# Mutating a nanobody against a lipoate–protein ligase

The target is a lipoate–protein ligase from an unclassified Candidatus Bathyarchaeota archaeon.

Target sequence: MIGTSELKAQGGKLIRVECDVHERSNVVMRLIITGDFFLHPEEAIEELEGSLLMLRAEPEILTSHIQSFFAKEYTLVGAKPEDFVNAILNAISDAKAGKQ

Starting nanobody, numbered sequentially along the chain: QVQLVESGGGLVQAGDSLRLSCAASGRISSTLAAGWFRQALGKEREFVAVISGDGDDTYYTDSVKGRFTISRDNAKNTVYLQMNSLKPEDTAVYYCARASELLGGRALREEEYDYWGQGTQVTVSS

The predicted pose of the binder on its target:
Amino acid sequence: MIGTSELKAQGGKLIRVECDVHERSNVVMRLIITGDFFLHPEEAIEELEGSLLMLRAEPEILTSHIQSFFAKEYTLVGAKPEDFVNAILNAISDAKAGKQ
Amino acid sequence: QVQLVESGGGLVQAGDSLRLSCAASGRISSTLAAGWFRQALGKEREFVAVISGDGDDTYYTDSVKGRFTISRDNAKNTVYLQMNSLKPEDTAVYYCARASELLGGRALREEEYDYWGQGTQVTVSS
């Protein structure tokens, strides 16, 4: 099940998420985050994306992992961690709304 | 056809300032990320600075923080690099780069940029 979201952060930049949630297992199979924000070090975005793979696509589980990721020392410009939580959960919700 | 043209490079003394300009021609979006990269002789090209599409957010490599300022004028489709307190280690060919899509957390990677200038030489003598 494919889902997408676009969120404009408060006073900030666009965050776009695309995800693929496996219907039977309710597991995040793929997640790609783009937008008009900066995240350092340069490998950090793939670490965030990868940390969510194979998790159950449940709001509480995903929120906890996203918050734990941003508790580490990263530099984020143009967005806040809660913007990523909201954008990712919106994409997950979109994927489930399109199910048959 | 799309082209980026850098200007403003030259030979200066340590402590001097230079301002680089990068004018875009053609159909390059003026609302996507833009960056400056540099390549010193015998070295790999490295990230220097990036600016968001609206010009409000910037990020710099550590060695230039507080000395360099990236800016843009979207009406002129031009990106600038103000370089103050220049050091001999800033000697390089400086390249501007423009995105063709939203890069997000990938904006520091040179391989994510589709449009490149020919470069302008900056030489800082001690």

Every structure and every effect on binding described here comes from computation rather than experiment.

## G104P

The G104P variant's predicted affinity sinks far below that of its parent, the starting nanobody. Gly104, in CDR3, makes a backbone-to-backbone hydrogen bond with the target's Gly35, whereas the variant cannot be placed reliably. Proline lacks an amide hydrogen and restricts the backbone, and either property could disrupt this pairing.

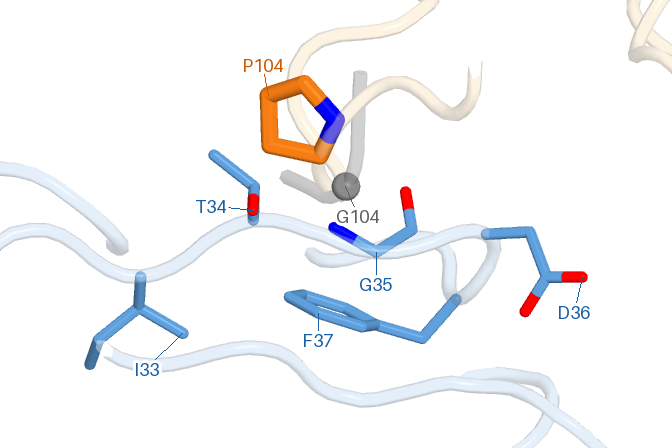
G104P near target residues Ile33 to Phe37, with the old side chain gray, the new one orange and the target's residues blue. Here and below, any dashes link polar atoms that lie close in one sampled model; only those that persist from model to model count as bonds in the text.

## L102Y

Swapped into the parent, L102Y is predicted to impair binding. Leu102 of CDR3 rests against the target's Leu14, Gly35 and Asp36. With tyrosine the binding geometry becomes uncertain, perhaps because a rigid ring fits this surface poorly.

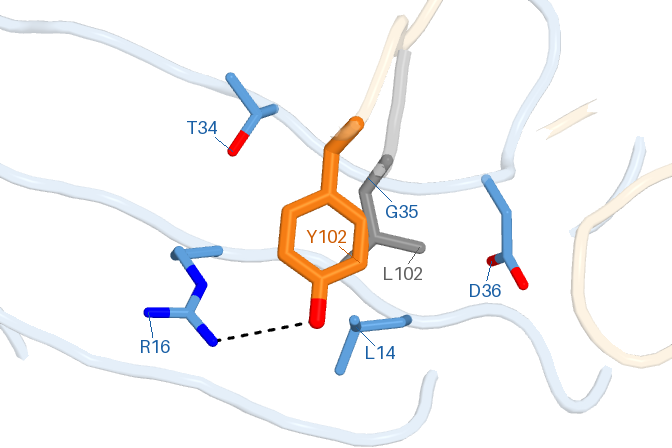
L102Y near the target's Leu14, Gly35 and Asp36.

## L103D

With L103D present, the binder's hold on the target is expected to loosen greatly. Leu103 only grazes the target's Gly35, and the variant has no dependable pose. So slight a contact does not explain the loss, though leucine may help shape CDR3.

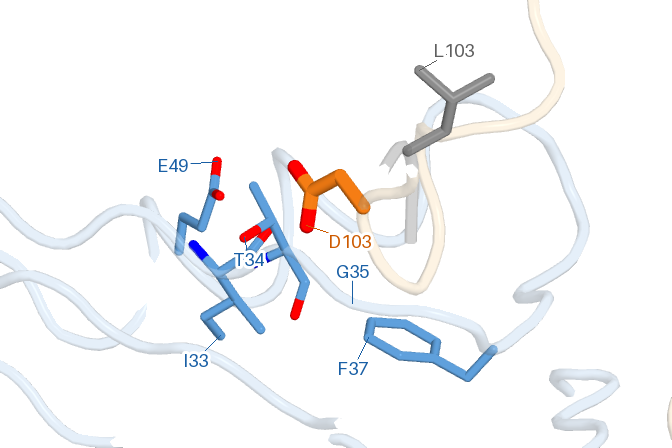
L103D, overlaid on the parent's pose, near the target's Thr34, Gly35 and Glu49.

## L102N

The predicted effect of L102N is to weaken binding. Leucine's contacts with the target's Leu14, Gly35 and Asp36 give way to an unresolved arrangement. Asparagine is compact but polar, so alongside tyrosine it suggests a preference for a nonpolar, aliphatic side chain.

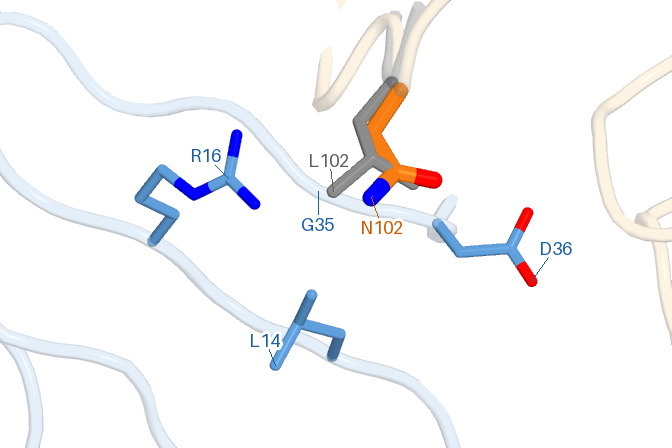
L102N, overlaid on the parent's pose, near the target's Leu14, Gly35 and Asp36.

## I51E

The I51E variant's computed affinity falls far below the parent's. Ile51, in CDR2, only brushes the target's Phe38, and no trustworthy complex emerges with glutamate. This position usually faces a nanobody's core, where a charge could disturb the loop's support.

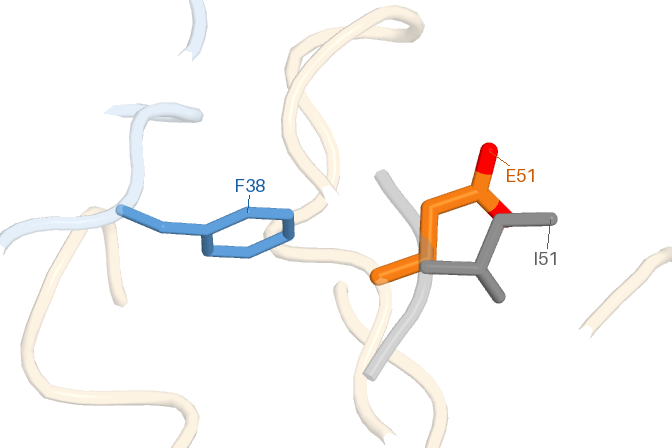
I51E, overlaid on the parent's pose, near the target's Phe38.

## Y59Q

Introduced into the parent, Y59Q impairs predicted binding. Tyr59 of CDR2 lies against the target's Phe38, His40 and Thr75 and hydrogen-bonds to His40. The variant's placement is uncertain. Glutamine can form hydrogen bonds too, so the broad aromatic face is probably what it fails to replace.

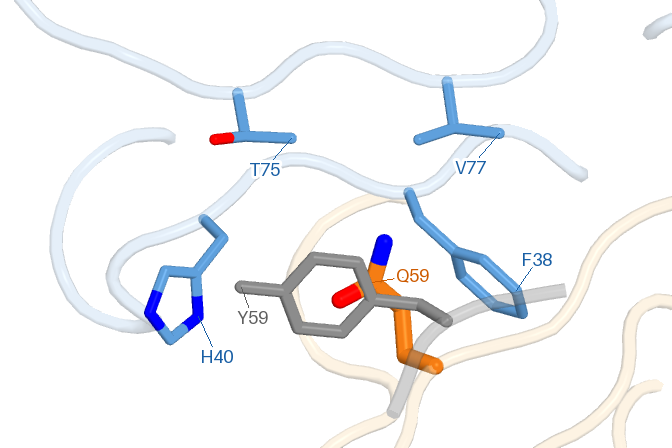
Y59Q near the target's Phe38, His40, Thr75 and Val77.

## A107D

With A107D in place, the binder's hold is predicted to tighten. Ala107 of CDR3 touches the target's Phe38; aspartate keeps that contact and adds a hydrogen bond to the target's His40, a plausible source of the gain.

Elsewhere, the binder's Tyr59 loses its hydrogen bond to His40 and its Gly53 loses one to the target's Asp36. The binder's Asp54 also no longer sits close to Asp36, which may ease repulsion. The A107D design becomes the parent.

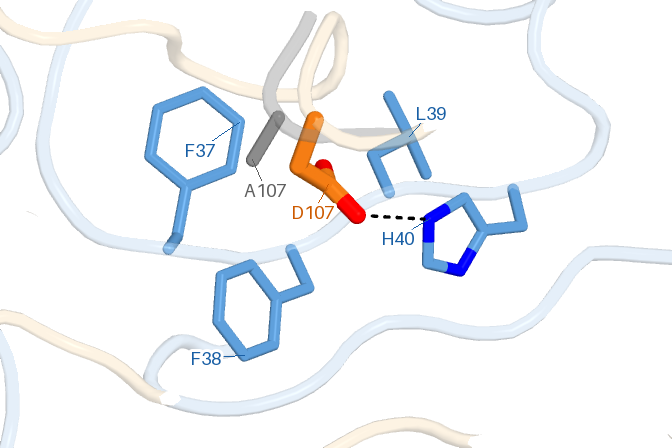
A107D near the target's Phe38, Leu39 and His40.

## L108S

What L108S does to predicted binding is strengthen it greatly. Leu108 of CDR3 presses against the target's His40, while serine only skims His40 and Glu42. The binder's Gly105 gains a backbone hydrogen bond with the target's Phe37, and its Arg109 gains packing and a salt bridge with Glu42.

A smaller side chain may let the loop settle closer, so that its neighbours bind better. L108S joins A107D in the parent.

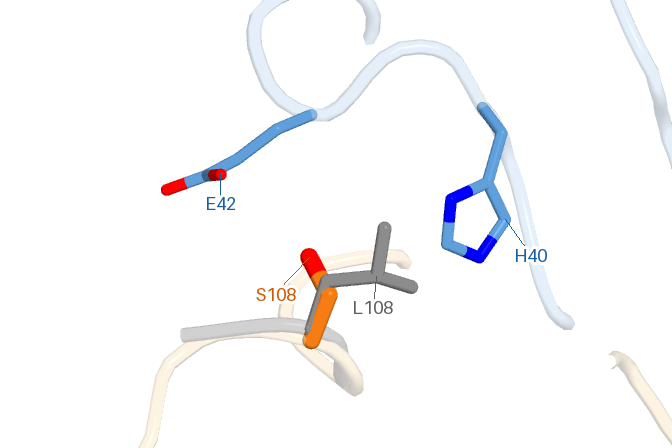
L108S near the target's His40 and Glu42.

## S108N

The S108N variant's predicted affinity drops far below the new parent's. Asparagine makes fuller contact than serine with the target's His40 and Glu42, and the binder's Leu102 gains contact with the target's Leu14. However, the binder's Arg109 loses its packing and salt bridge with Glu42, and its Tyr59 leaves the target's Thr75.

Both leucine and asparagine fare worse than serine, which points to size more than polarity. Ser108 stays.

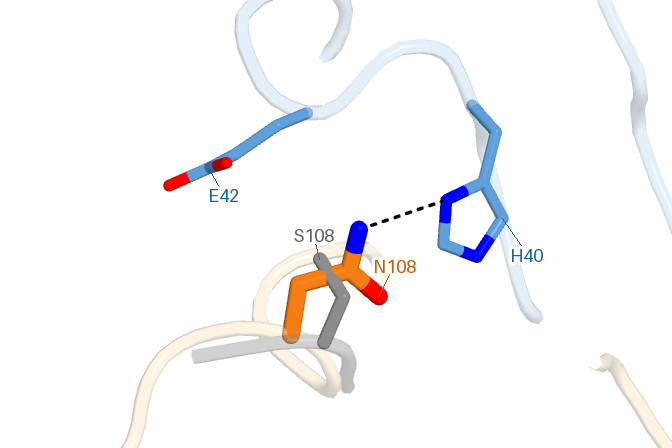
S108N near the target's His40 and Glu42.

## D107E

Swapped into the parent, D107E leaves predicted binding about the same. Glutamate retains aspartate's contact with the target's Phe38 and hydrogen bond to His40, while adding packing against His40 and a hydrogen bond to the Leu39 backbone. The binder's Gly105 loses its bond with the target's Phe37, which may offset these gains. Either acid seems suitable, and Asp107 is kept.

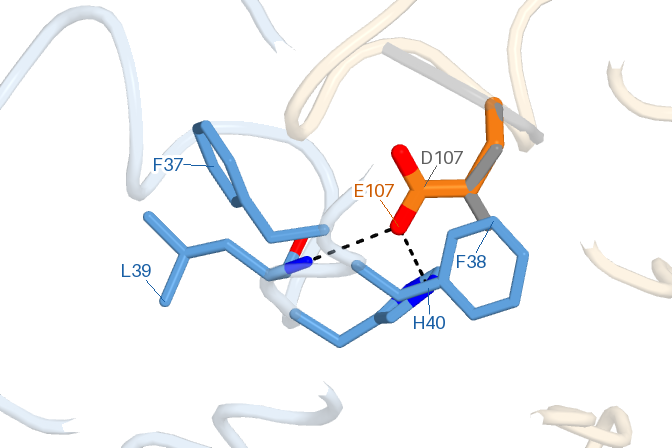
D107E near target residues Phe37 to His40.

## G105V

With G105V present, the binder's hold is expected to loosen sharply. Gly105 of CDR3 pairs its backbone with that of the target's Phe37, but the valine variant finds no convincing pose. So close an approach may leave no room for a side chain, or may need glycine's unusual backbone angles.

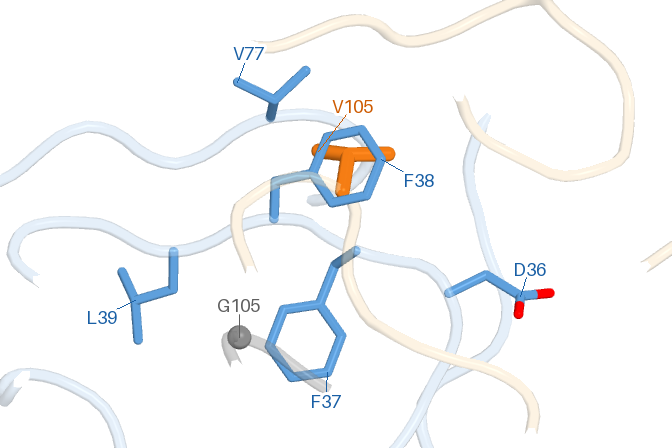
G105V, overlaid on the parent's pose, near target residues Asp36 to Leu39.

## L102M

L102M has essentially no effect on predicted binding. In this parent Leu102 contacts just the target's Gly35, while methionine also reaches Leu14 and Asp36. The wider contact brings no clear benefit, but its tolerance fits the preference for a nonpolar, non-aromatic chain suggested by tyrosine and asparagine. Leucine remains.

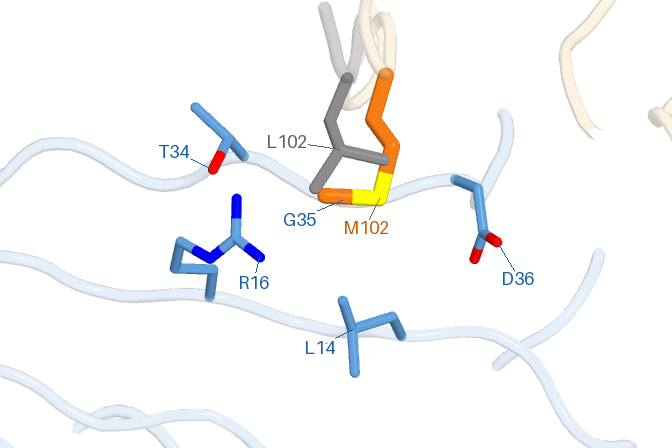
L102M near the target's Leu14, Gly35 and Asp36.

## A33P

The A33P variant's predicted affinity rises above the parent's. Neither alanine nor proline at this CDR1 position makes lasting contact with the target. The binder's Leu102 regains contact with the target's Leu14 and Asp36, while its Asp57 loses packing against the target's Lys13.

The effect is presumably indirect, with proline perhaps stiffening the backbone beside the binding loops. The parent now carries A33P, A107D and L108S.

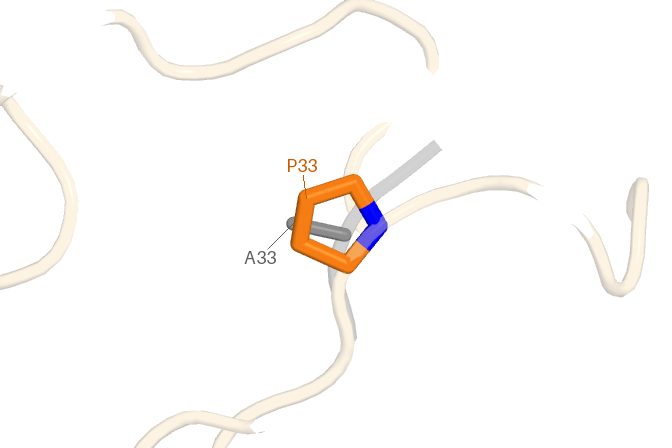
A33P, with no target residue close enough to be drawn.

## S52Y

Placed in the parent, S52Y is predicted to impair binding severely. Ser52 of CDR2 lightly touches the target's Lys13, Asp36 and Phe38, and with tyrosine the complex is poorly defined. A small residue bordered by three target residues probably has no space to grow into a ring.

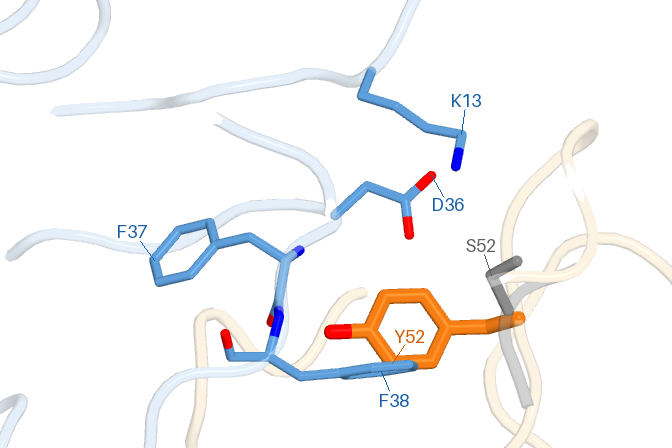
S52Y, overlaid on the parent's pose, near the target's Lys13, Asp36 and Phe38.

## Y59V

With Y59V in place, the modelled hold on the target loosens greatly. In this parent Tyr59 contacts the target's His40 and Thr75; valine contacts Phe38, His40 and Val77 instead. The binder's Phe47 gains contact with His40 and its Ser52 and Asp57 with Phe38, while its Leu102 leaves the target's Leu14.

These shifts suggest that the interface rearranges around the shorter residue. As with glutamine, the missing aromatic ring is the likely problem.

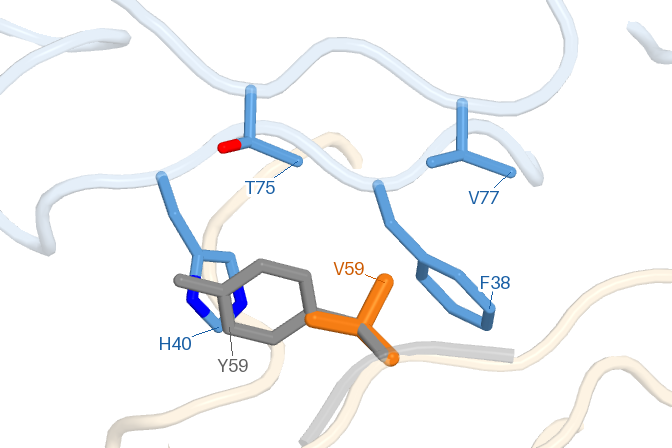
Y59V near the target's Phe38, His40, Thr75 and Val77.

## T58S

The predicted effect of T58S is weaker binding. Thr58 of CDR2 grazes the target's Phe38 and Val77, and serine only Phe38. The binder's Asp107 also loses its packing against the target's His40. These small changes explain little, although threonine's branched side chain may steady the local strand.

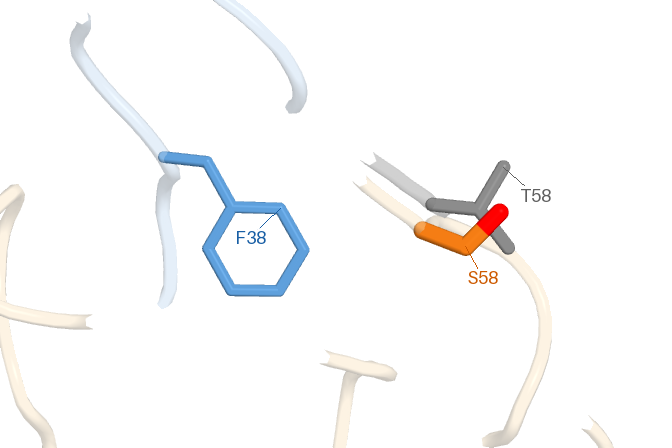
T58S near the target's Phe38.

## G105L

The G105L variant's computed affinity sinks far below the parent's. Glycine's backbone bond with the target's Phe37 again gives way to an uncertain pose. Leucine branches farther from the backbone than valine yet also fares very poorly, strengthening the inference that this position needs glycine.

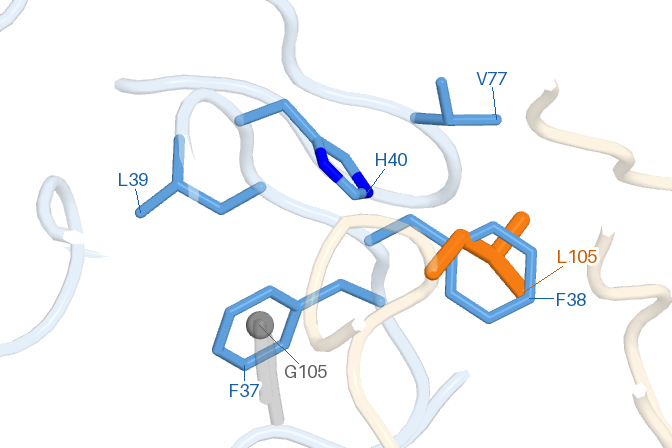
G105L, overlaid on the parent's pose, near target residues Phe37 to His40.

## D57E

Swapped into the parent, D57E sharply impairs predicted binding. Asp57 of CDR2 forms a salt bridge with the target's Lys13 and touches Val77. Glutamate touches Lys13, Phe38 and Val77 but loses the bridge, and the binder's Arg109 loses its bridge to the target's Glu42. The extra methylene probably misplaces the carboxylate even though the charge is conserved.

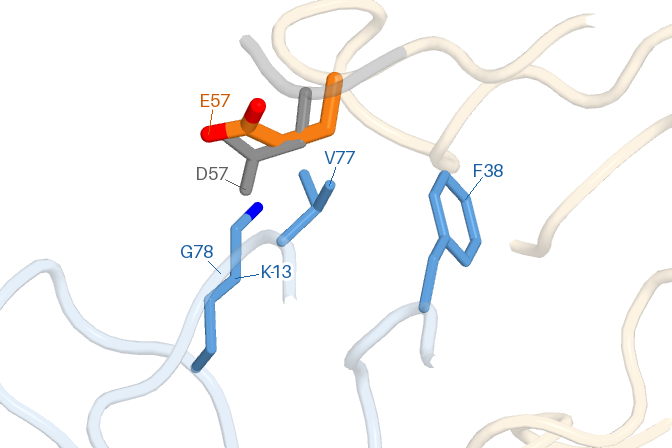
D57E near the target's Lys13, Phe38 and Val77.

## L103K

With L103K present, the binder's hold is expected to loosen greatly. In this parent Leu103 makes a backbone hydrogen bond with the target's Gly35, whereas lysine only brushes Thr34 and Gly35. The binder's Asp57 gains contact with the target's Phe38, and its Asp107 loses packing against His40.

Both charges have now fared very poorly here, suggesting that leucine's nonpolar side chain helps hold the loop in position.

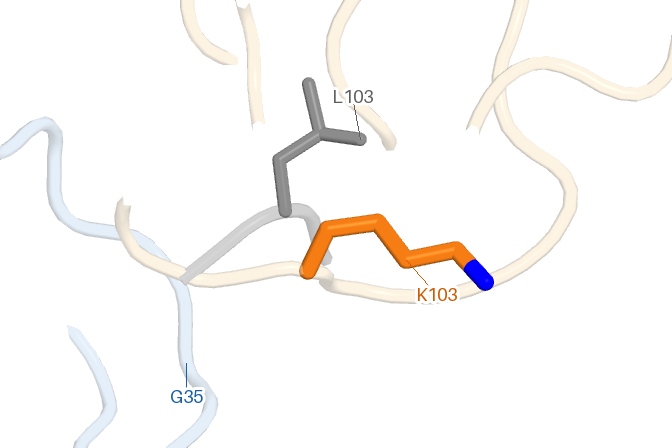
L103K near the target's Gly35.

## The final design and what the target favors

The best design combines A33P, A107D and L108S. It is predicted to bind far better than the starting nanobody, with a confidently modelled interface.

Final sequence: QVQLVESGGGLVQAGDSLRLSCAASGRISSTLPAGWFRQALGKEREFVAVISGDGDDTYYTDSVKGRFTISRDNAKNTVYLQMNSLKPEDTAVYYCARASELLGGRDSREEEYDYWGQGTQVTVSS

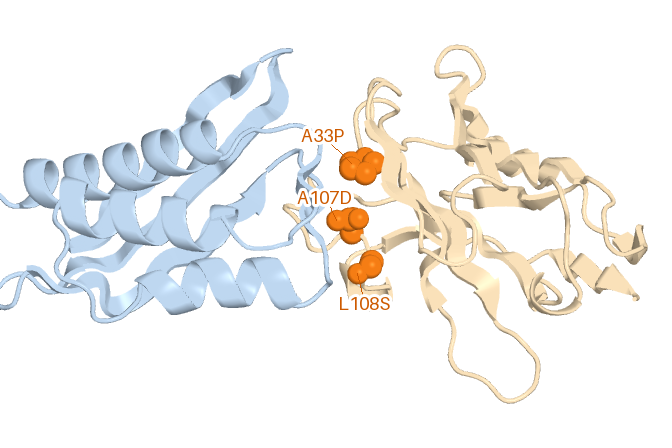
The final complex, with the target pale blue, the binder pale orange and the side chains that differ from the start as orange spheres.

The predictions favor a CDR3 whose backbone lies directly against the target. Binder residues Leu103 and Gly104 hydrogen-bond to the target's Gly35, and Gly105 to its Phe37. Both glycines and Leu103 are best kept, with leucine or methionine at 102 to cover the target's Leu14, Gly35 and Asp36.

Around the target's Phe38 and His40, the predictions favor an acid at binder position 107, a small serine at 108 and tyrosine at 59. The binder's Val50 also contacts Phe38. In support, they favor Pro33, Ile51, a small residue at 52 and Thr58.

Complementary charges complete the modelled interface. The binder's Asp54 and Asp57 pair with the target's Lys13, its Arg106 with Glu49, and its Arg109 with Glu42 and Glu46. Of these four, only Asp57 is mutated, and there the shorter acid is preferred.

The predictions disfavor bulk at binder positions 52, 105 and 108, proline at 104, charge at 51 and 103, tyrosine or asparagine at 102, and loss of the ring at 59. Extra contact at one position is of little value when it costs backbone bonds or salt bridges elsewhere.